Student: The site on our target, the small subunit of nitrite reductase [NAD(P)H] from Pseudomonadota, mixes exposed leucine with arginines, histidines and backbone polar groups. How can a binder cover the greasy part while satisfying its polar neighbours?

The target is: MKVCEKWTPVCATSDIPTRGARVIRRNGQDDIAVFRSGQGAVYAIVDKCPHKGGPLSAGLVHGASVTCPLHGMVIDLPTGQVQAPDEGCVRTIAVKIDQDRVCLNLDEGQ

The starting 83-residue minibinder is: SEIISAIRRYGYEILQFLTKGEGSNISDKDIEKLLEIVDKVAEEALKKGRVDFSELLESFKIFLEAIGDEELLKRFYEYVKSQ

The two are predicted to dock like this:
């Protein structure tokens, strides 16, 4: 059992536009979209819409949700769940805010 | 559908301009209502068989006027003028 968590600082919270996203590129893996809500909450998900793979980082943020720019699919950011009547899910990445630093647990991509 | 996609793309572009970044005062509930307007206009455009961006702009204008936020309405006209 793996109990050690590795937190990787990726940016400051101020680096993420309000209701926008910052993209974290990974060699050989899917990109990660890091969102900041209108209230300042930070979420991270795999930057790939379940429908046709469009970048969720380009989507419209509202509340704790993002609407995919291609087909209007709505994804709940805390859970990665797609809002009915659409189906699917998006993998979430654990986020920790250390003072002003956004840290991701990139080992949870398993 | 190309018609639905065209209306969505334009509507989302306007909404990104209005909502993204520091200083935006629009509520999340109003954003969601504007998204519903985009979907409604897109469905009507599909039924008509043609894209009509002026219908989307008029629907946004009416809703934004009803909110009564003068700064938000000014940002909307700023976007429309830049086109």
């Amino acid at each position: 059992m793996k109990v050690c968590e590795k937190w990787t600082p990726v940016c400051a919270t101020s680096d993420i536009p309000t209701r926008g996203a910052r993209v974290i590129r990974r060699n050989g893996q899917d990109d990660i979209a890091v969102f900041r809500s209108g209230q300042g909450a930070v979420y991270a998900i795999v930057d790939k819409c379940p429908h046709k793979g469009g970048p969720l980082s380009a989507g419209l943020v509202h509340g704790a949700s993002v609407t995919c720019p291609l087909h209007g699919m709505v994804i709940d950011l805390p859970t990665g769940q797609v809002q009915a009547p659409d189906e699917g899910c998006v993998r979430t990445i654990a986020v920790k805010i250390d003072q002003d630093r956004v840290c991701l647990n990139l080992d949870e991509g398993q | 559908s190309e018609i639905i996609s065209a209306i969505r793309r334009y509507g989302y572009e306007i909404l990104q301009f209005l909502t993204k970044g520091e200083g935006s005062n629009i509520s999340d509930k109003d954003i969601e209502k504007l998204l519903e307007i985009v979907d409604k206009v897109a469905e009507e455009a599909l039924k008509k068989g043609r894209v009509d961006f002026s219908e989307l702009l008029e629907s946004f204008k009416i809703f934004l006027e009803a909110i009564g936020d003068e700064e938000l309405l000014k940002r909307f006209y700023e976007y429309v003028k830049s086109q």

Tutor: Every structure and effect on binding here comes from computation, not experiment. The binder presents two helices and their connecting loop. Each candidate is compared with the incumbent, the best design so far.

Student: Is binding lost with Q16->Y, T19->Q and D28->H in the binder?

Tutor: Yes, predicted binding declines sharply. Binder Q16 hydrogen-bonds to the backbone of target A58 and G59, T19 grazes the surface, and D28 forms a salt bridge with target R19. The candidate cannot be placed reliably, so its contacts offer no explanation.

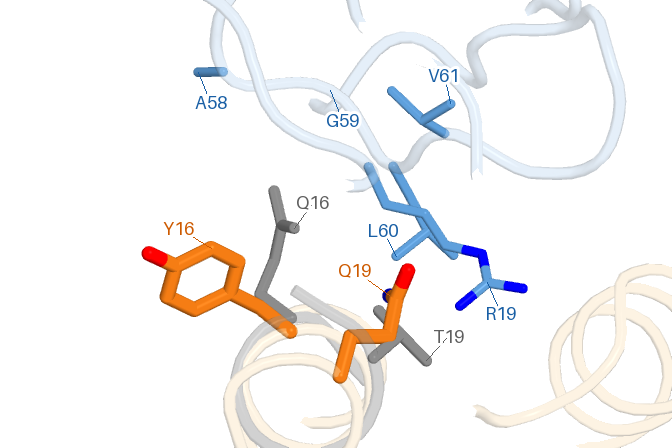
Q16->Y and T19->Q are overlaid on the earlier pose, with old side chains gray, new ones orange, and target R19, A58, G59 and L60 blue. Here and below, any dashes link polar atoms that lie close in one sampled model; the text goes by what most predictions agree on, which may be fewer bonds.

Student: Do R8->K, L15->F and I31->S compromise binding?

Tutor: Yes, severely, in the prediction. On the first helix, K8 loses arginine's contact with target H71, while F15 still meets target L60. On the second, S31 gives up packing against target R19, L60 and H62. Lost nonpolar coverage may matter, though no substitution is isolated.

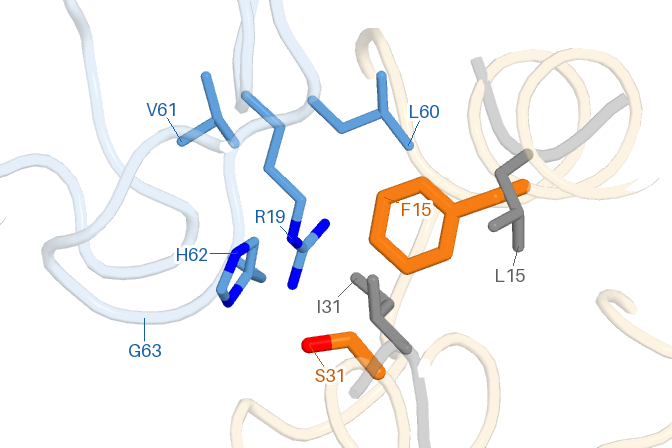
I31->S and L15->F are shown with target R19, L60 and H62.

Student: Is K20->R an upgrade?

Tutor: No, it's a predicted sideways move. This loop residue trades contact with target P17 for hydrogen bonds to the backbone of target R19, S57 and G59. Binder R8 meanwhile loses its hydrogen bond to target H71, perhaps offsetting the gain.

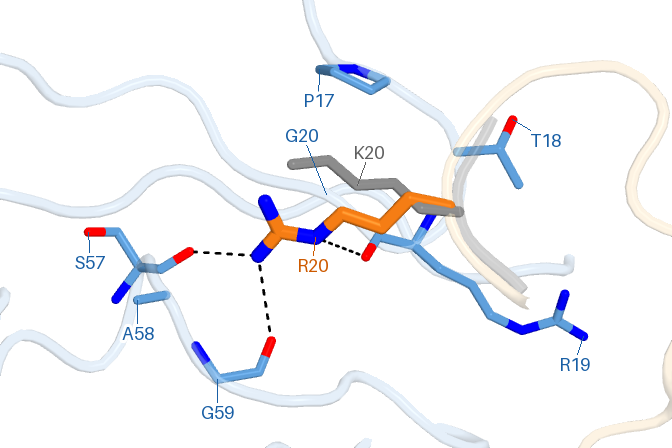
K20->R is shown with target P17, R19, S57 and G59.

Student: Would a candidate with E22->D and E32->K bind less well?

Tutor: Yes, it's expected to. In the loop, D22 preserves the links to target T18 and R36, but on the second helix K32 loses glutamate's hydrogen bond and packing with target H62. That makes position 32 the likelier cause.

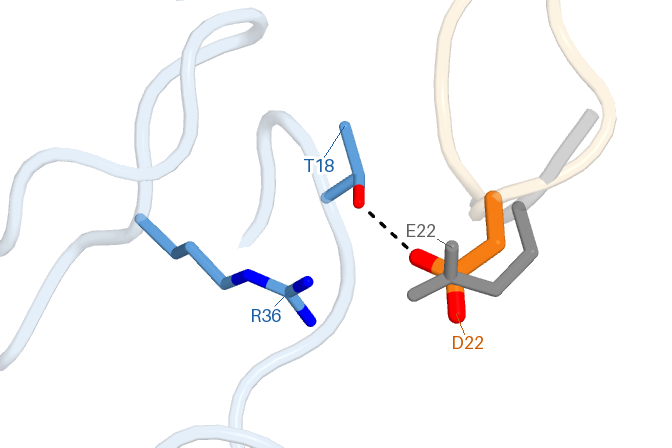
E22->D appears beside target T18 and R36.

Student: Is binding lost with L35->Q?

Tutor: Yes, computed binding declines. Leucine on the second helix rests against target L60 and H62. Glutamine keeps L60 and hydrogen-bonds to target T67, but leaves H62. The new bond may not repay the cost of taking an amide out of water.

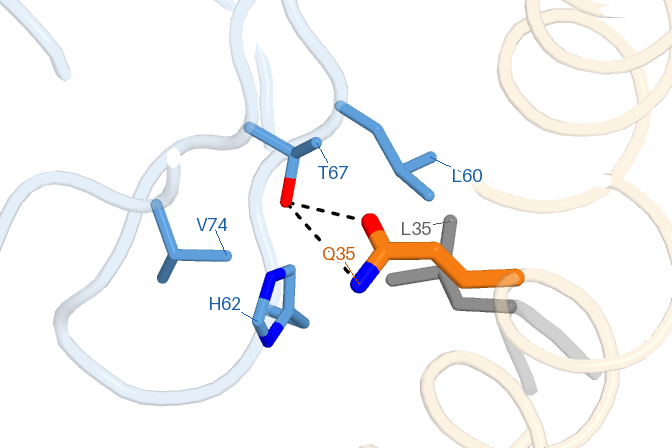
L35->Q is shown with target L60, H62 and T67.

Student: Do Q16->K and K20->T compromise binding?

Tutor: No, they're a predicted improvement, and this becomes the incumbent. K16, on the first helix, keeps a hydrogen bond to the backbone of target G59 and lies against target A58 and L60. T20 exchanges packing at target P17 and G20 for packing and a backbone hydrogen bond at target R19. Either substitution could be responsible.

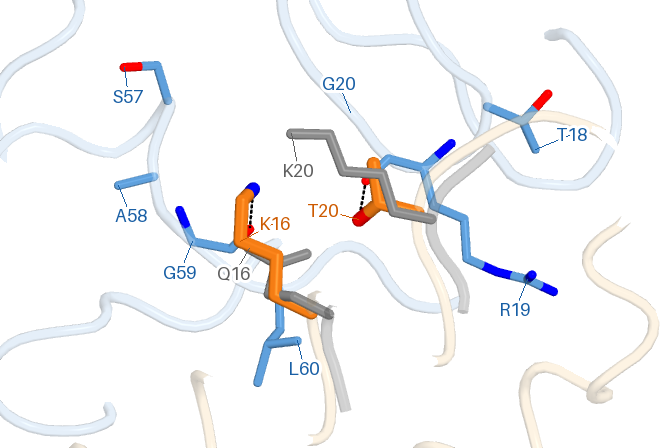
Q16->K and K20->T appear with target R19, A58, G59 and L60.

Student: Is L15->E with K16->I an upgrade?

Tutor: No, it's a large predicted downgrade, with no dependable binding arrangement. Both original residues touch target L60. Plausibly, glutamate puts a charge against that greasy side chain, while isoleucine cannot replace lysine's hydrogen bond.

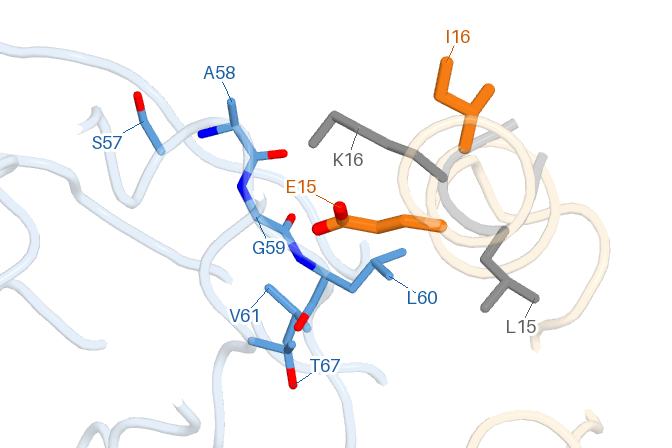
K16->I and L15->E are overlaid on the earlier pose near target A58, G59 and L60.

Student: Would the L35->I candidate bind less well?

Tutor: No, it's predicted to bind better, and I35 is carried forward. The incumbent's leucine contacts only target H62, whereas isoleucine also reaches target L60. Leucine reaches both in the starting design, though, so the advantage may lie in a subtler fit of the branched side chain.

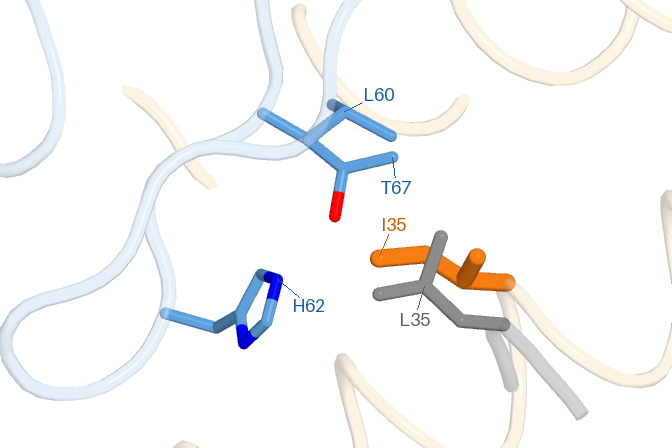
L35->I is shown with target L60, H62 and T67.

Student: Is binding lost with G21->I and S24->D?

Tutor: Yes, modelled binding falls steeply. In the loop, D24 gains a salt bridge to target R19, but G21's backbone hydrogen bond with target T18 disappears, as does T20's bond to target R19. Glycine may permit a loop shape that isoleucine resists.

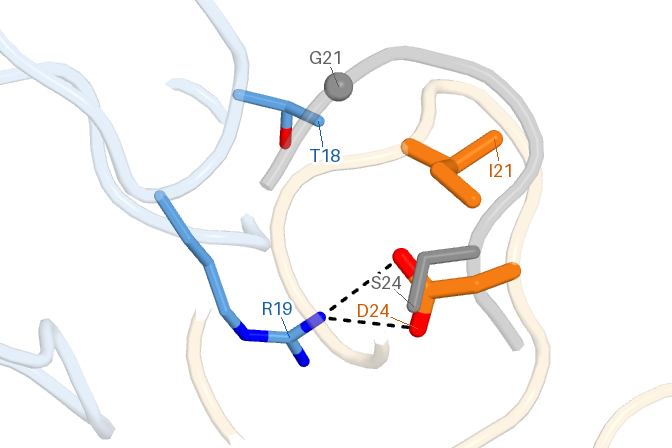
G21->I and S24->D appear beside target T18 and R19.

Student: Does I35->V compromise binding?

Tutor: Yes, according to the prediction. Valine only brushes target L60 and no longer packs against target H62. It branches like isoleucine but is a carbon smaller, which suggests that reach matters here.

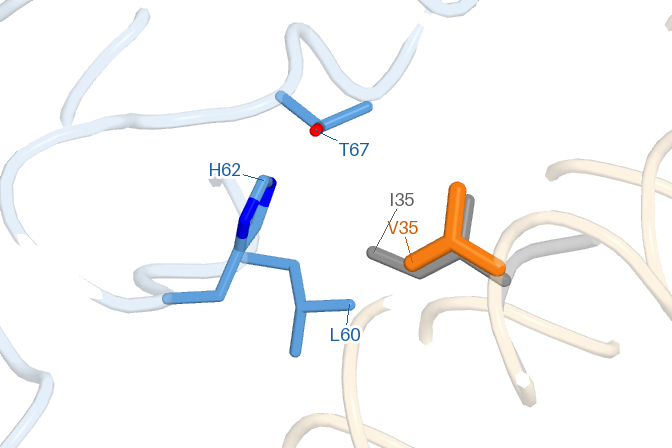
I35->V is shown with target L60, H62 and T67.

Student: Is R8->M an upgrade?

Tutor: No, it's computed as a sideways move, so R8 stays. Methionine lies against target H71 as arginine does, suggesting that this contact needs no positive charge.

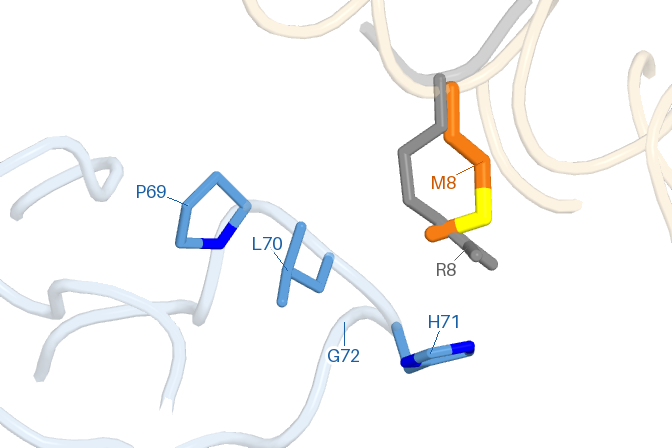
R8->M appears with target P69, L70, H71 and G72.

Student: Would a candidate with E13->R, T19->S and L46->A bind less well?

Tutor: No, it's expected to bind better, and all three enter the incumbent. Positions 13 and 46, on the first and second helices, have no persistent target contact before or after, and position 19 only skims the surface. Binder K16 gains a hydrogen bond to the backbone of target R19 and leaves target A58, but the contacts don't clearly explain the improvement.

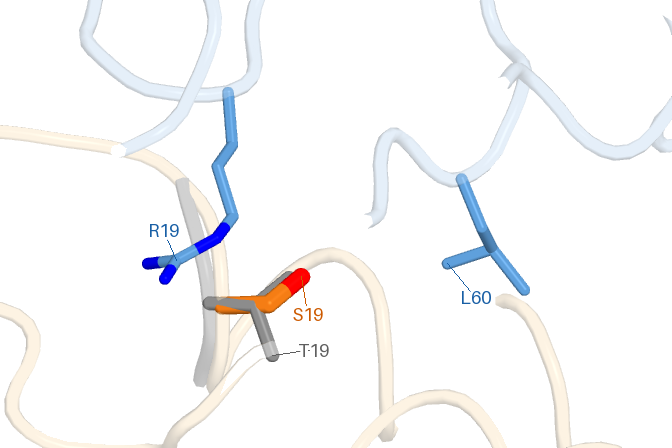
T19->S is shown with target R19 and L60.

Student: Is binding lost with L15->I?

Tutor: No, predicted binding is preserved. Both side chains cover target L60, so either nonpolar shape seems acceptable. The incumbent keeps leucine.

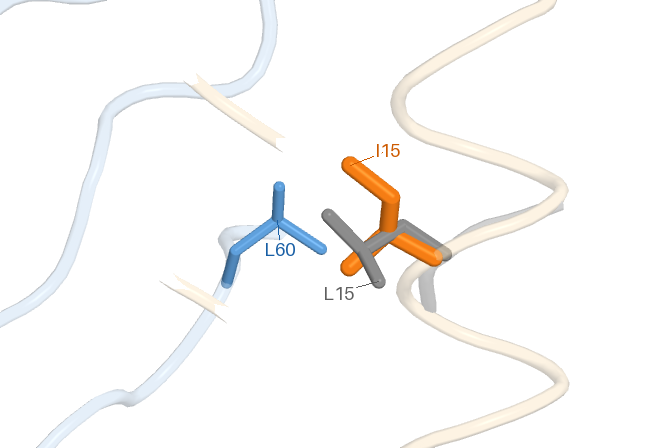
L15->I appears beside target L60.

Student: Do E22->A and E32->L compromise binding?

Tutor: Yes, they weaken computed binding. A22 loses the hydrogen bond to target T18 and the salt bridge to target R36. L32 still touches target H62 but cannot hydrogen-bond to it. Either loss of polar pairing could account for the decline.

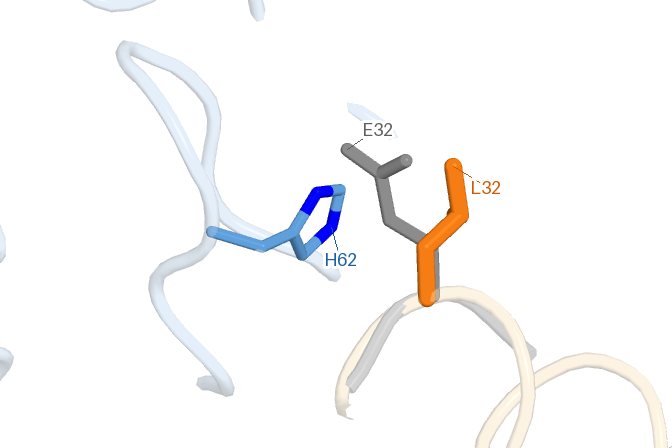
E32->L is shown with target H62.

Student: Is the combination of R8->M, Y12->T and E32->M an upgrade?

Tutor: No, it's a major downgrade in the prediction. Y12, on the first helix, spans target L60, T67, P69 and G72, while the smaller threonine reaches only L60 and P69. M8 shifts from target H71 to L70, and M32 meets target H62 without a hydrogen bond. Since R8->M alone is tolerated earlier, suspicion falls on the other two.

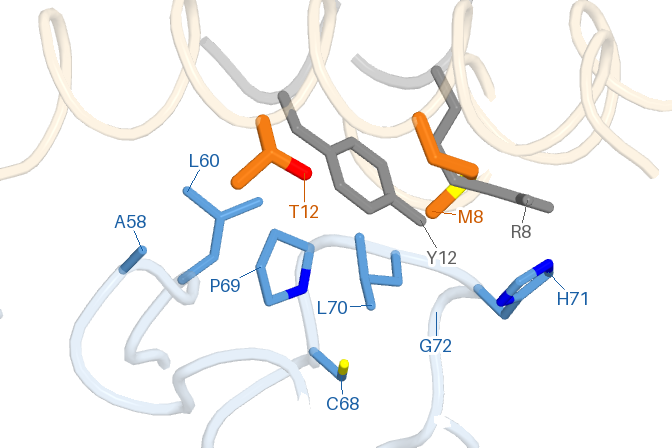
Y12->T and R8->M appear with target L60, P69, L70, H71 and G72.

Student: Would the D28->N candidate bind less well?

Tutor: Yes, less well, as modelled. At this second-helix position, asparagine retains the contacts with target H62 and G63. However, the salt bridge to target R19 becomes a hydrogen bond, and the bond to target Q39 disappears. The side chains are similar in size, so the negative charge probably matters.

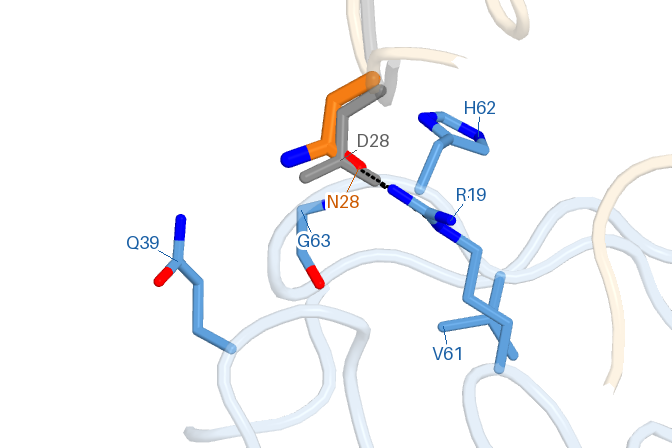
D28->N is shown with target R19, Q39, H62 and G63.

Student: Is binding lost with E22->A and D28->G?

Tutor: Yes, predicted binding drops greatly. The salt bridges to target R36 and R19 both vanish, along with these side chains' hydrogen bonds, and G28 hardly reaches target H62 and G63. Glycine may also destabilize the helix.

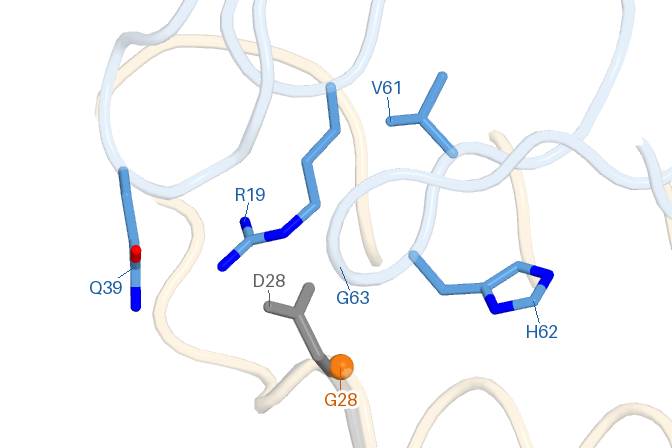
D28->G appears with target R19, Q39, H62 and G63.

Student: Do K16->E, T20->R and I35->L compromise binding?

Tutor: Yes, the computed loss is large. Unlike lysine, E16 cannot donate hydrogen bonds to the backbone carbonyls of target R19 and G59. R20 bonds to both residues, but neighbouring G21 loses its link to target T18. L35 retains packing against target L60 and H62. The charge reversal is a plausible cause, though it isn't isolated.

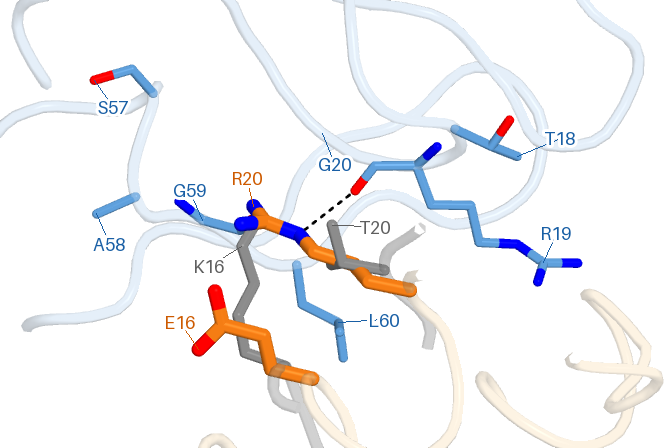
T20->R and K16->E are shown with target T18, R19, G59 and L60.

Student: Is S5->N an upgrade?

Tutor: No, it's a sideways move for predicted binding, and S5 stays. This first-helix serine has no stable contact, and asparagine merely grazes target L70, apparently too lightly to matter.

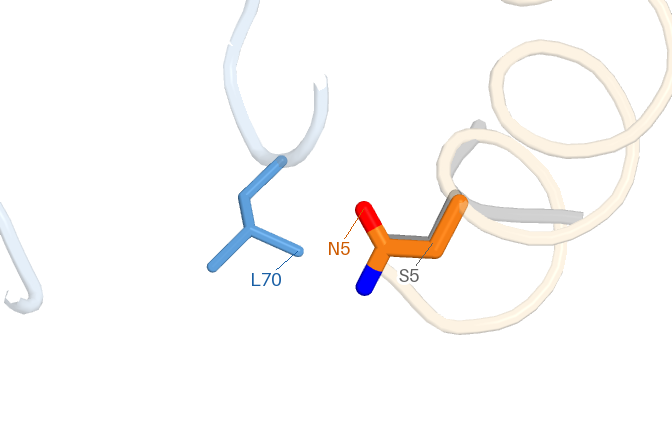
S5->N appears beside target L70.

Student: Which design is best overall?

Tutor: The incumbent carrying E13->R, Q16->K, T19->S, K20->T, L35->I and L46->A is predicted to bind far better than the start, with a confidently modelled interface.

Its sequence is: SEIISAIRRYGYRILKFLSTGEGSNISDKDIEKLIEIVDKVAEEAAKKGRVDFSELLESFKIFLEAIGDEELLKRFYEYVKSQ

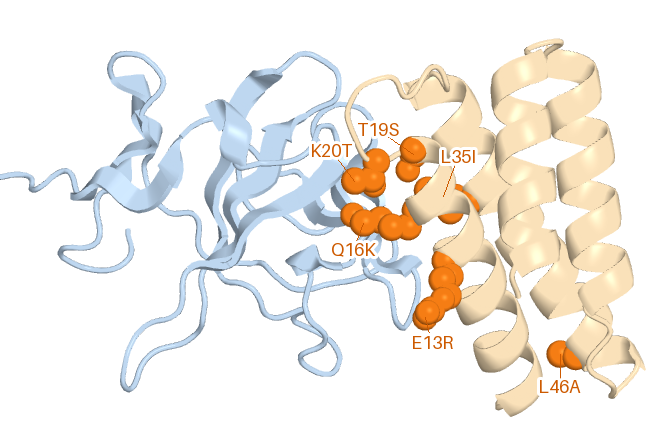
The whole final complex has the target in pale blue and the binder in pale orange, with side chains that differ from the start as orange spheres.

Student: What does this target want from a binder?

Tutor: The predictions favor nonpolar cover around target L60 and H62, supplied by leucine or isoleucine at binder position 15 and isoleucine at 31 and 35. The evidence is clearest at 35, where leucine, valine and glutamine all fare worse. Binder Y12 extends that cover toward target P69, and either arginine or methionine serves at position 8.

Around this patch, they favor carboxylates, with binder D28 facing target R19, E22 facing target R36, and E32 facing target H62. Only D28 is tested alone. They also favor hydrogen bonds to the target's backbone from binder K16, T20 and G21.

The predictions argue against removing those acids or putting a smaller or polar residue at 35. Less directly, since those substitutions come in groups, they discourage acids at 15 or 16, small side chains at 12 or 31, and bulk at 21.